# Mutating a minibinder against a bacterial NERD domain-containing protein

The binder covers two neighboring stretches of a bacterial NERD domain-containing protein. One is rich in proline and presents an arginine and a serine. The other is largely hydrophobic, with a histidine and another serine at its edges.

Target sequence: MSHLQVDSLRFTFAPTVVAQRYDTWQHYTTVWNAAGRQKGIDVVAVESVAASTTTWLIEAKDFRIITQPPRPSNIAGLPKTVADKVRDTVTGLADAALNAADAAEKNHATNALAAPAKRVVLHLEPHVGPHSVLFPAGFSASVLQQLKQLVNTIDPNPLVLNIANTPAAGVPWSVA

Starting binder, 72 residues: SLEEALAAEVAIYRAALAVVEERMRRLGDAGRASMESPEFQALAREYEVIHVEYEKVQKALDREERRQRRRQ

Predicted complex (target, then binder):
Amino acid sequence: MSHLQVDSLRFTFAPTVVAQRYDTWQHYTTVWNAAGRQKGIDVVAVESVAASTTTWLIEAKDFRIITQPPRPSNIAGLPKTVADKVRDTVTGLADAALNAADAAEKNHATNALAAPAKRVVLHLEPHVGPHSVLFPAGFSASVLQQLKQLVNTIDPNPLVLNIANTPAAGVPWSVA
Amino acid sequence: SLEEALAAEVAIYRAALAVVEERMRRLGDAGRASMESPEFQALAREYEVIHVEYEKVQKALDREERRQRRRQ
Repeated sequence: MSHLQVDSLRFTFAPTVVAQRYDTWQHYTTVWNAAGRQKGIDVVAVESVAASTTTWLIEAKDFRIITQPPRPSNIAGLPKTVADKVRDTVTGLADAALNAADAAEKNHATNALAAPAKRVVLHLEPHVGPHSVLFPAGFSASVLQQLKQLVNTIDPNPLVLNIANTPAAGVPWSVA
Repeated sequence: SLEEALAAEVAIYRAALAVVEERMRRLGDAGRASMESPEFQALAREYEVIHVEYEKVQKALDREERRQRRRQ
């Protein structure tokens, strides 16, 4: 079992998974995003089961702990933000596989790109406080519908998960 | 004080946002709130307009609070 923390969320991955916080890589912070113009997802996880390899591209968004009124445009824009991060990450992994100085980052990028299946996941915890009206009924379903259109060329069947429904999704991790 | 004046102004904007939130709540209770609903989108636009002004005053308050802490 391995653990990764993303803000307030703790991901616990099965032993068949090698997972890394992508946006903390030396290559990402000092080369790929040195000018601050790139976007990167939170986690790149490579799952190996028998002869099958899957790369999981995971973004996490936890609205449970917001303490100030949120801006509606940021809420409505979430699917595009995630899709932009996914695309940038795929391009950034290709660069890291060739140019990363850190051998572990270079190797993980190579393995992630080599996987025949790439899956997109948004882990989304909706707000449950006084501003919950800004996240109307069906919000997660609306996000999934838009995300499906935006990342189709990478993954035609992305997932939008939360802590409660992650176990039923059959993914090789849990979240707390 | 400037800090007190800014805090009062923030409170006014938060109250205005709460009024729009109450309208959103009523829309949701009627089953008419969704990300695709024109009625919800109109309320979200009203909220956004107020939120822009709220952010300006909240940022000014945050700066004033930091300045006062450095003086103490």

Binder helix 1 runs past target P69, H131, V133 and L134, and the following loop reaches target A76, P136, F139 and S142. Helix 2 lies across target L134, P136 and the segment from P69 to S73.

Structures and outcomes here are all computed, so a prediction rather than an assay settles each comparison. Each variant is made from and compared with the template, the best design so far.

## 1. F40→Y

F40→Y is predicted to bind more tightly. The phenylalanine rests against target L134 and P136. Tyrosine keeps the P136 contact and hydrogen bonds to the backbone of target V133 and L134, so its hydroxyl probably satisfies polar groups within this hydrophobic patch. This variant becomes the template.

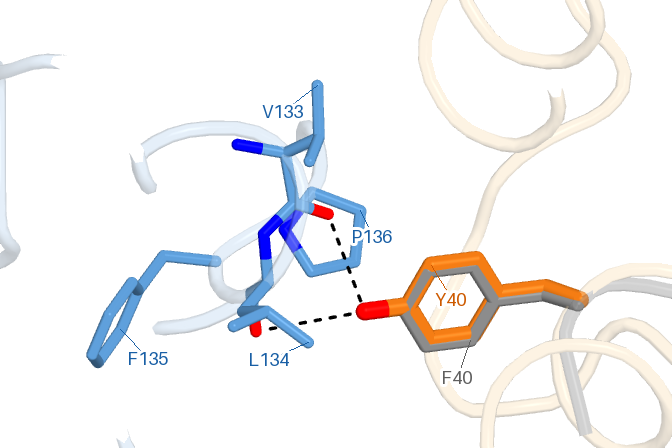
F40→Y beside target V133 to P136, with the old side chain gray, the new one orange and target residues blue. Dashes in these pictures mark polar contacts in a single prediction; the text counts only contacts that most of the models share.

## 2. E36→K/Y54→H

E36→K/Y54→H is expected to be a weaker binder. Lysine drops the glutamate's hydrogen bond to target S142, and the smaller ring at 54 no longer reaches target P69. Binder L17 and H51 also lose packing against that proline. Either mutation could be responsible.

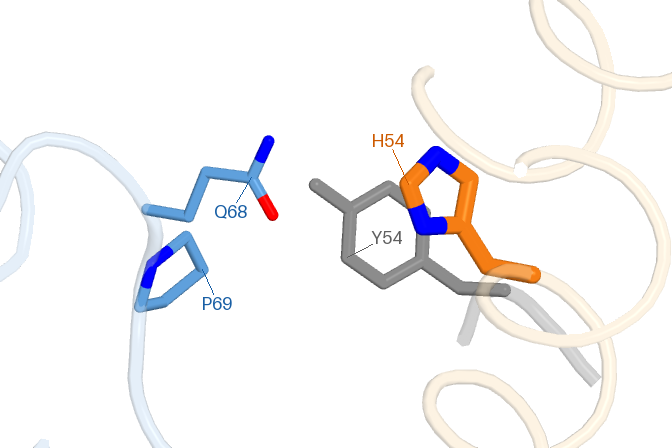
Y54→H with target Q68 and P69.

## 3. Y40→W/V57→A

Y40→W/V57→A gives a predicted loss. Tryptophan lies against target L134 and P136 but lacks the tyrosine's backbone hydrogen bonds. Binder position 57 has no lasting target contact in either form, which makes position 40 the likelier cause, though the two are not separated.

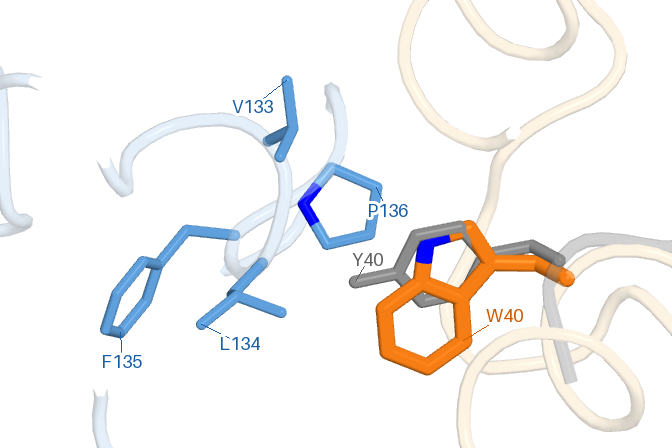
Y40→W with target V133 to P136.

## 4. R14→T/M35→I

The model makes R14→T/M35→I less likely to bind. Methionine reaches target A76, P136, F139 and S142. The shorter, branched isoleucine keeps only P136 of these, adding target G138 and a backbone hydrogen bond with A137. Threonine gives up the arginine's glancing contacts. Lost reach at 35 is plausible as a cause, but both mutations may contribute.

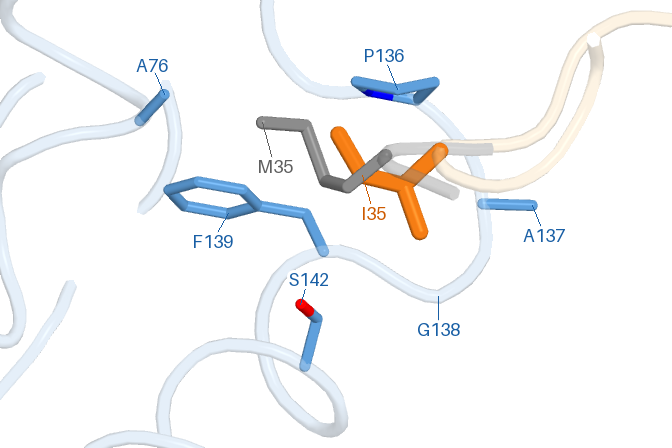
M35→I among target A76, P136 to F139 and S142.

## 5. M24→R/E48→D

M24→R/E48→D is predicted to bind far more weakly, and the model cannot place it reliably. In the template, M24 meets target V133 and L134, while E48 forms a salt bridge with target R71 and hydrogen bonds to the side chain and backbone of target S73. Arginine brings charge to a nonpolar site, and aspartate may be too short for the polar network.

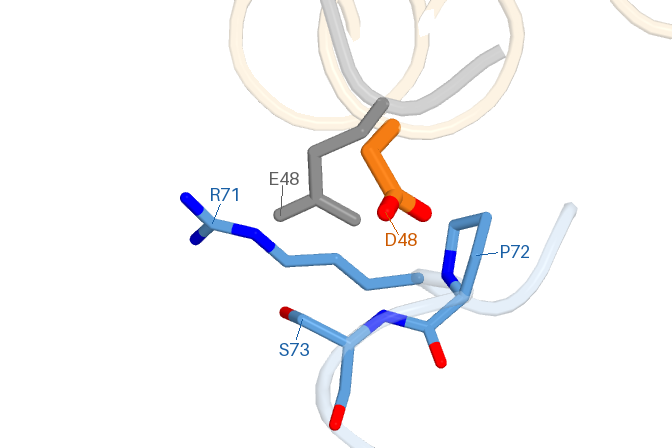
E48→D laid onto the template's pose, with target R71, P72 and S73.

## 6. M24→L

M24→L alone brings a large predicted loss. No dependable pose shows what becomes of the contacts with target V133 and L134. Since leucine is also hydrophobic, the site probably depends on methionine's length and unbranched, flexible shape.

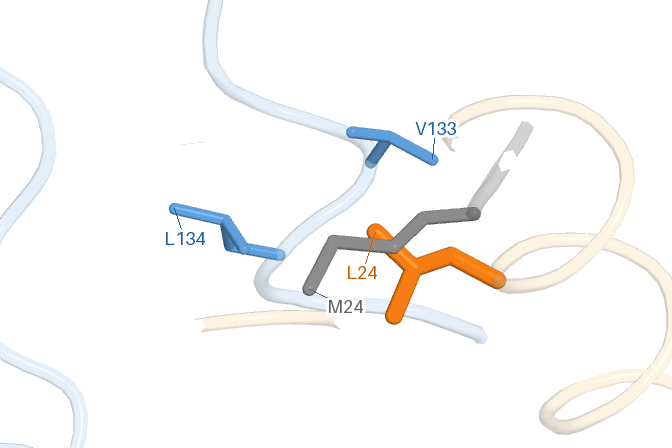
M24→L with target V133 and L134.

## 7. S34→M

With S34→M, the design is expected to be a much weaker binder. Both side chains only graze target P136 and A137, so the contacts do not explain the result. The binder loop may need a small or polar residue here to hold its shape.

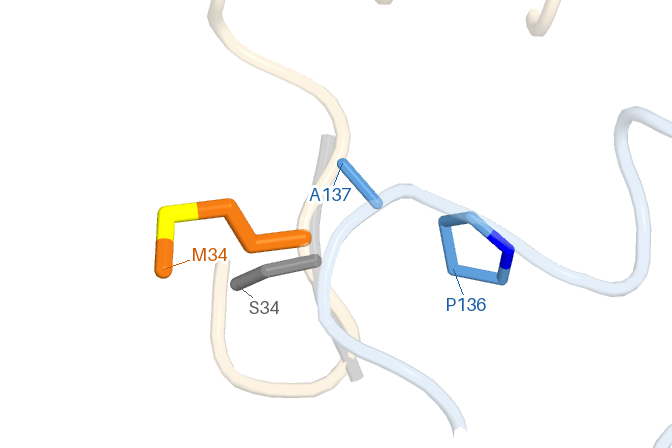
S34→M near target P136 and A137.

## 8. E48→L/Q58→E

E48→L/Q58→E is far less likely to bind, by the model, and its placement is uncertain. Leucine cannot reproduce the glutamate's salt bridge to target R71 or hydrogen bonds to target S73. Binder Q58 only brushes target Q68, so suspicion falls mainly on position 48, without proof from this pair.

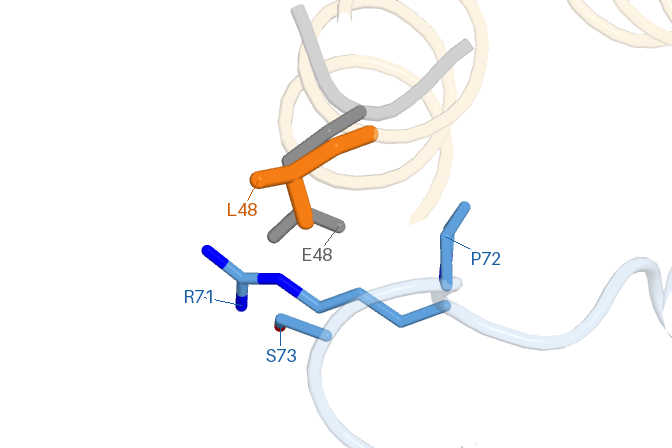
E48→L laid onto the template's pose, with target R71, P72 and S73.

## 9. A33→V

A large predicted loss follows A33→V. Valine presses on target P136, which alanine only skims, but binder M35 loses target A76 and binder E36 loses its hydrogen bond to target S142. The added bulk seems to disturb the rest of the loop.

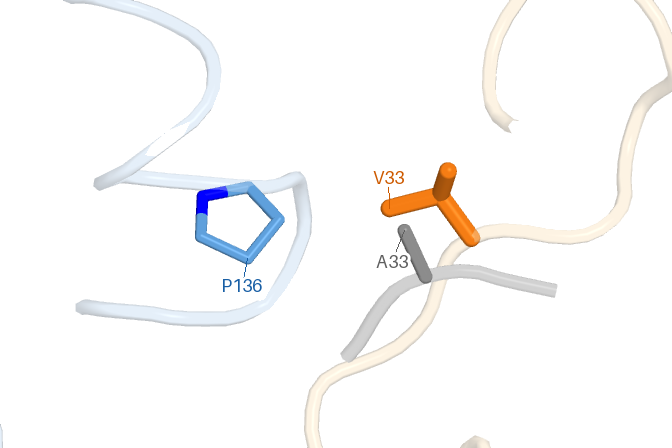
A33→V beside target P136.

## 10. Y54→W

Y54→W is expected to be a stronger binder. The ring's contact moves from target P69 to Q68. Binder A44 and E48 gain packing against target P72, while binder L17 loses target P69. The larger ring may seat helix 2 better. W54 joins Y40 in the template.

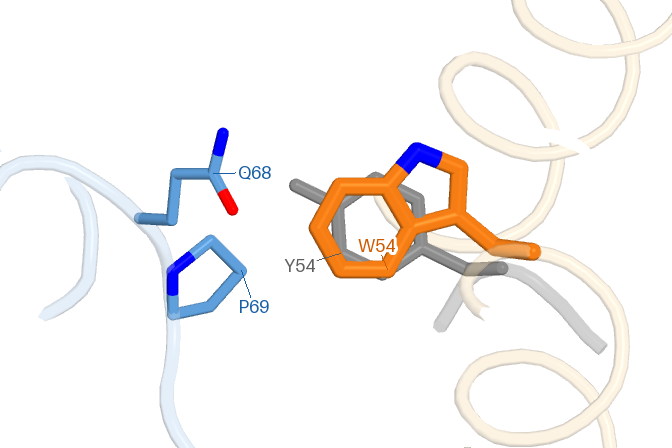
Y54→W with target Q68 and P69.

## 11. E21→F

E21→F is predicted to bind much more weakly, with no trustworthy pose. Glutamate hydrogen bonds to target H131 and leans on target V133. Phenylalanine cannot make that bond, and its ring may also crowd the site.

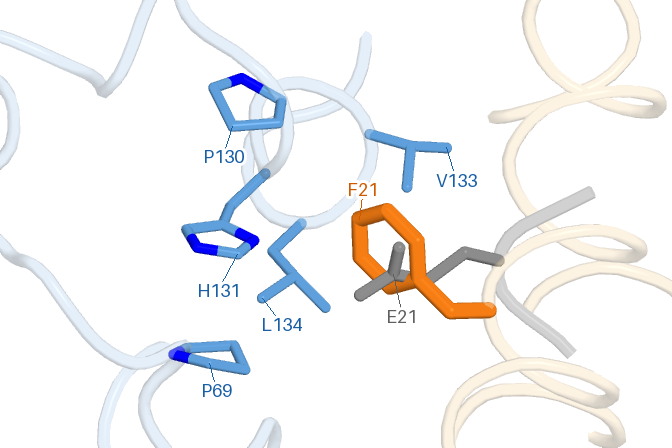
E21→F with target P69, P130, H131, V133 and L134.

## 12. Y40→H/V52→D

Y40→H/V52→D gives a predicted gain. Histidine stays against target P136 but gives up the tyrosine's backbone hydrogen bonds. Aspartate forms a salt bridge with target R71, which valine hardly reaches. Binder R14 gains a hydrogen bond to target Q68, and binder L17 and W54 now meet target P69, although binder H51 loses target P70. Neither mutation can be credited alone, and both enter the template.

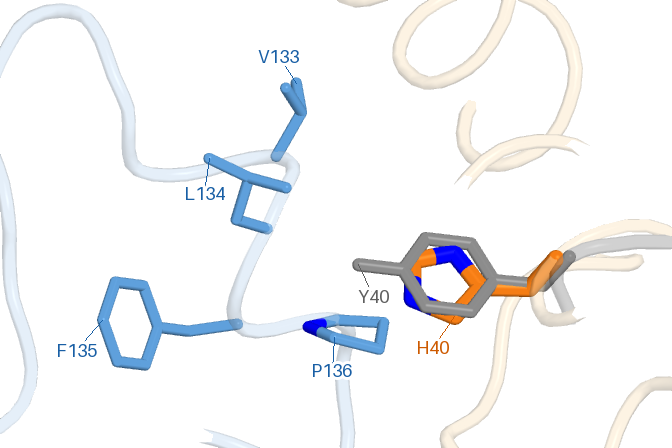
Y40→H with target V133 to P136.

## 13. E36→K/H40→K

The model finds E36→K/H40→K far less likely to bind and settles on no reliable pose. The mutations remove the glutamate that bonds to target S142 and the ring that covers target P136. E36→K also appears in variant 2, but always with a partner, so its own effect is unclear.

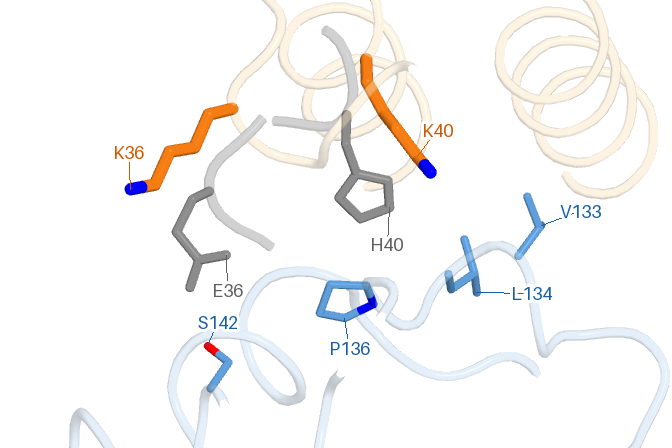
E36→K/H40→K with target V133, L134, P136 and S142.

## 14. R25→F

R25→F leaves predicted binding about the same. Both residues lie against target V133, suggesting that arginine's hydrocarbon stem already supplies what the ring offers. The template keeps R25.

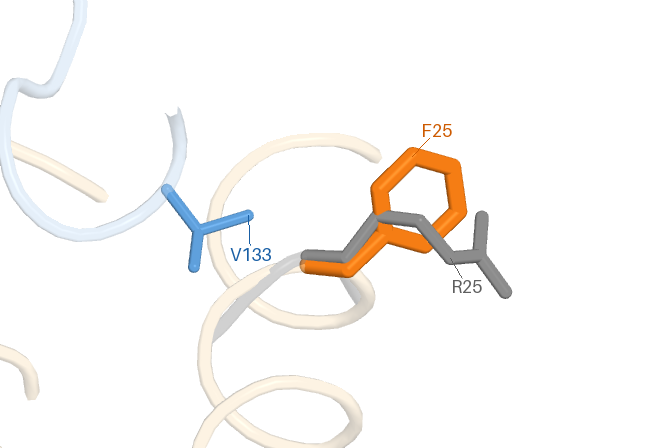
R25→F beside target V133.

## 15. E48→V

E48→V is expected to be a far weaker binder. Valine meets target P69 and P72 in place of the polar network with target R71 and S73. The binder shifts, picking up target V143 and Q146 but losing hydrogen bonds to target Q68 and H131. Together with variants 5 and 8, this suggests that glutamate's charge and length hold helix 2 in position.

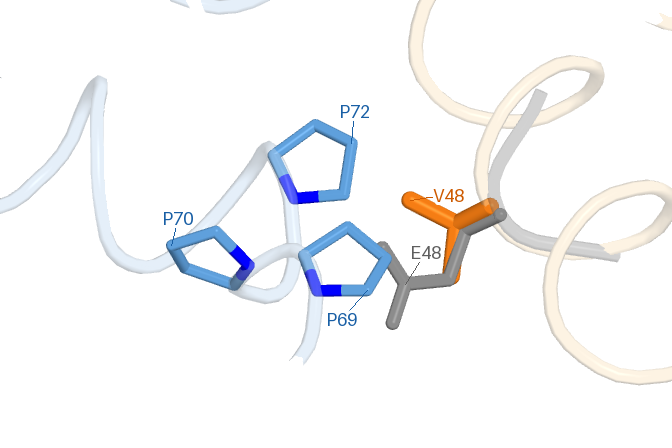
E48→V with the old binder laid onto the new pose, beside target P69, P70 and P72.

## 16. E21→R

E21→R is predicted to bind more weakly. Arginine touches target H131 and V133 but loses the hydrogen bond to H131, and binder R14 and L17 lose contacts with target Q68 and P69. As with phenylalanine, the missing hydrogen bond acceptor is a likely cause.

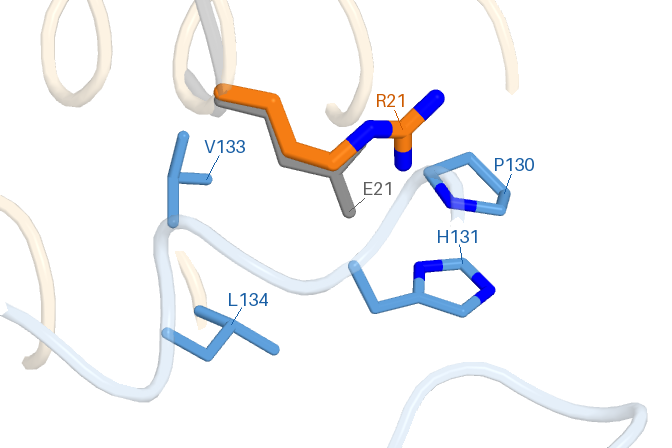
E21→R with target P130, H131, V133 and L134.

## 17. D52→L

D52→L is about as likely to bind as the template, by the model. Leucine lies along target R71 instead of pairing with its charge, and binder E48 also loses its salt bridge there. These bridges therefore seem replaceable, perhaps by packing, and E48 may matter most through its bonds to target S73. D52 stays.

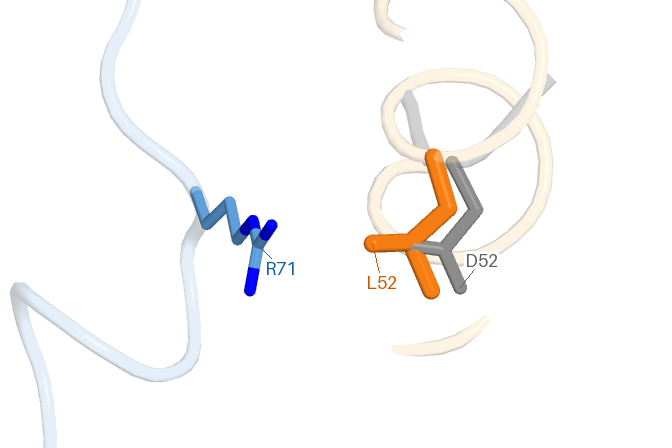
D52→L beside target R71.

## 18. S34→V

S34→V produces a large predicted loss. Like serine, valine makes only faint contact with target P136 and A137, leaving the result unexplained. As with methionine here, an effect on loop shape is possible.

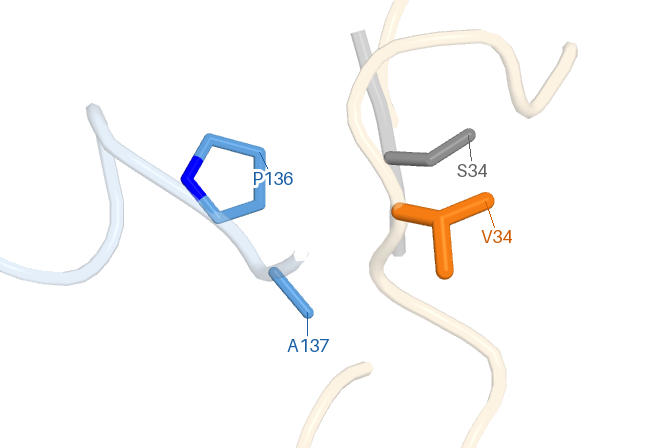
S34→V near target P136 and A137.

## What the predictions favor

The best design is variant 12, which carries F40→H/V52→D/Y54→W and is predicted to bind far more tightly than the starting binder.

Final sequence: SLEEALAAEVAIYRAALAVVEERMRRLGDAGRASMESPEHQALAREYEVIHDEWEKVQKALDREERRQRRRQ

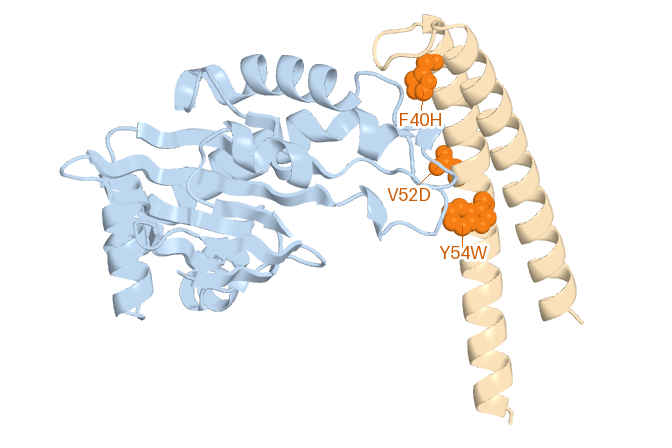
The final complex, with the target pale blue, the binder pale orange and the mutated side chains H40, D52 and W54 as orange spheres.

Along the target's proline-rich stretch, the predictions favor glutamate at binder position 48, reaching target R71 and S73, and a large aromatic at 54 beside target Q68 and P69. Position 52 accepts aspartate or leucine. Binder Y47, H51 and E55 also line this stretch but are untested.

Around the hydrophobic patch, they favor methionine at binder position 24 and a hydrogen bond acceptor at 21 for target H131. Tyrosine improves on phenylalanine at 40, and histidine serves there alongside D52. Position 25 takes arginine or phenylalanine. Keeping binder M35 and E36 also looks prudent, though that evidence comes from paired mutations.

The predictions disfavor larger side chains at binder loop positions 33 and 34, even though these scarcely meet the target. They also disfavor leucine at 24 and hydrophobic replacements for the glutamates at 21 and 48.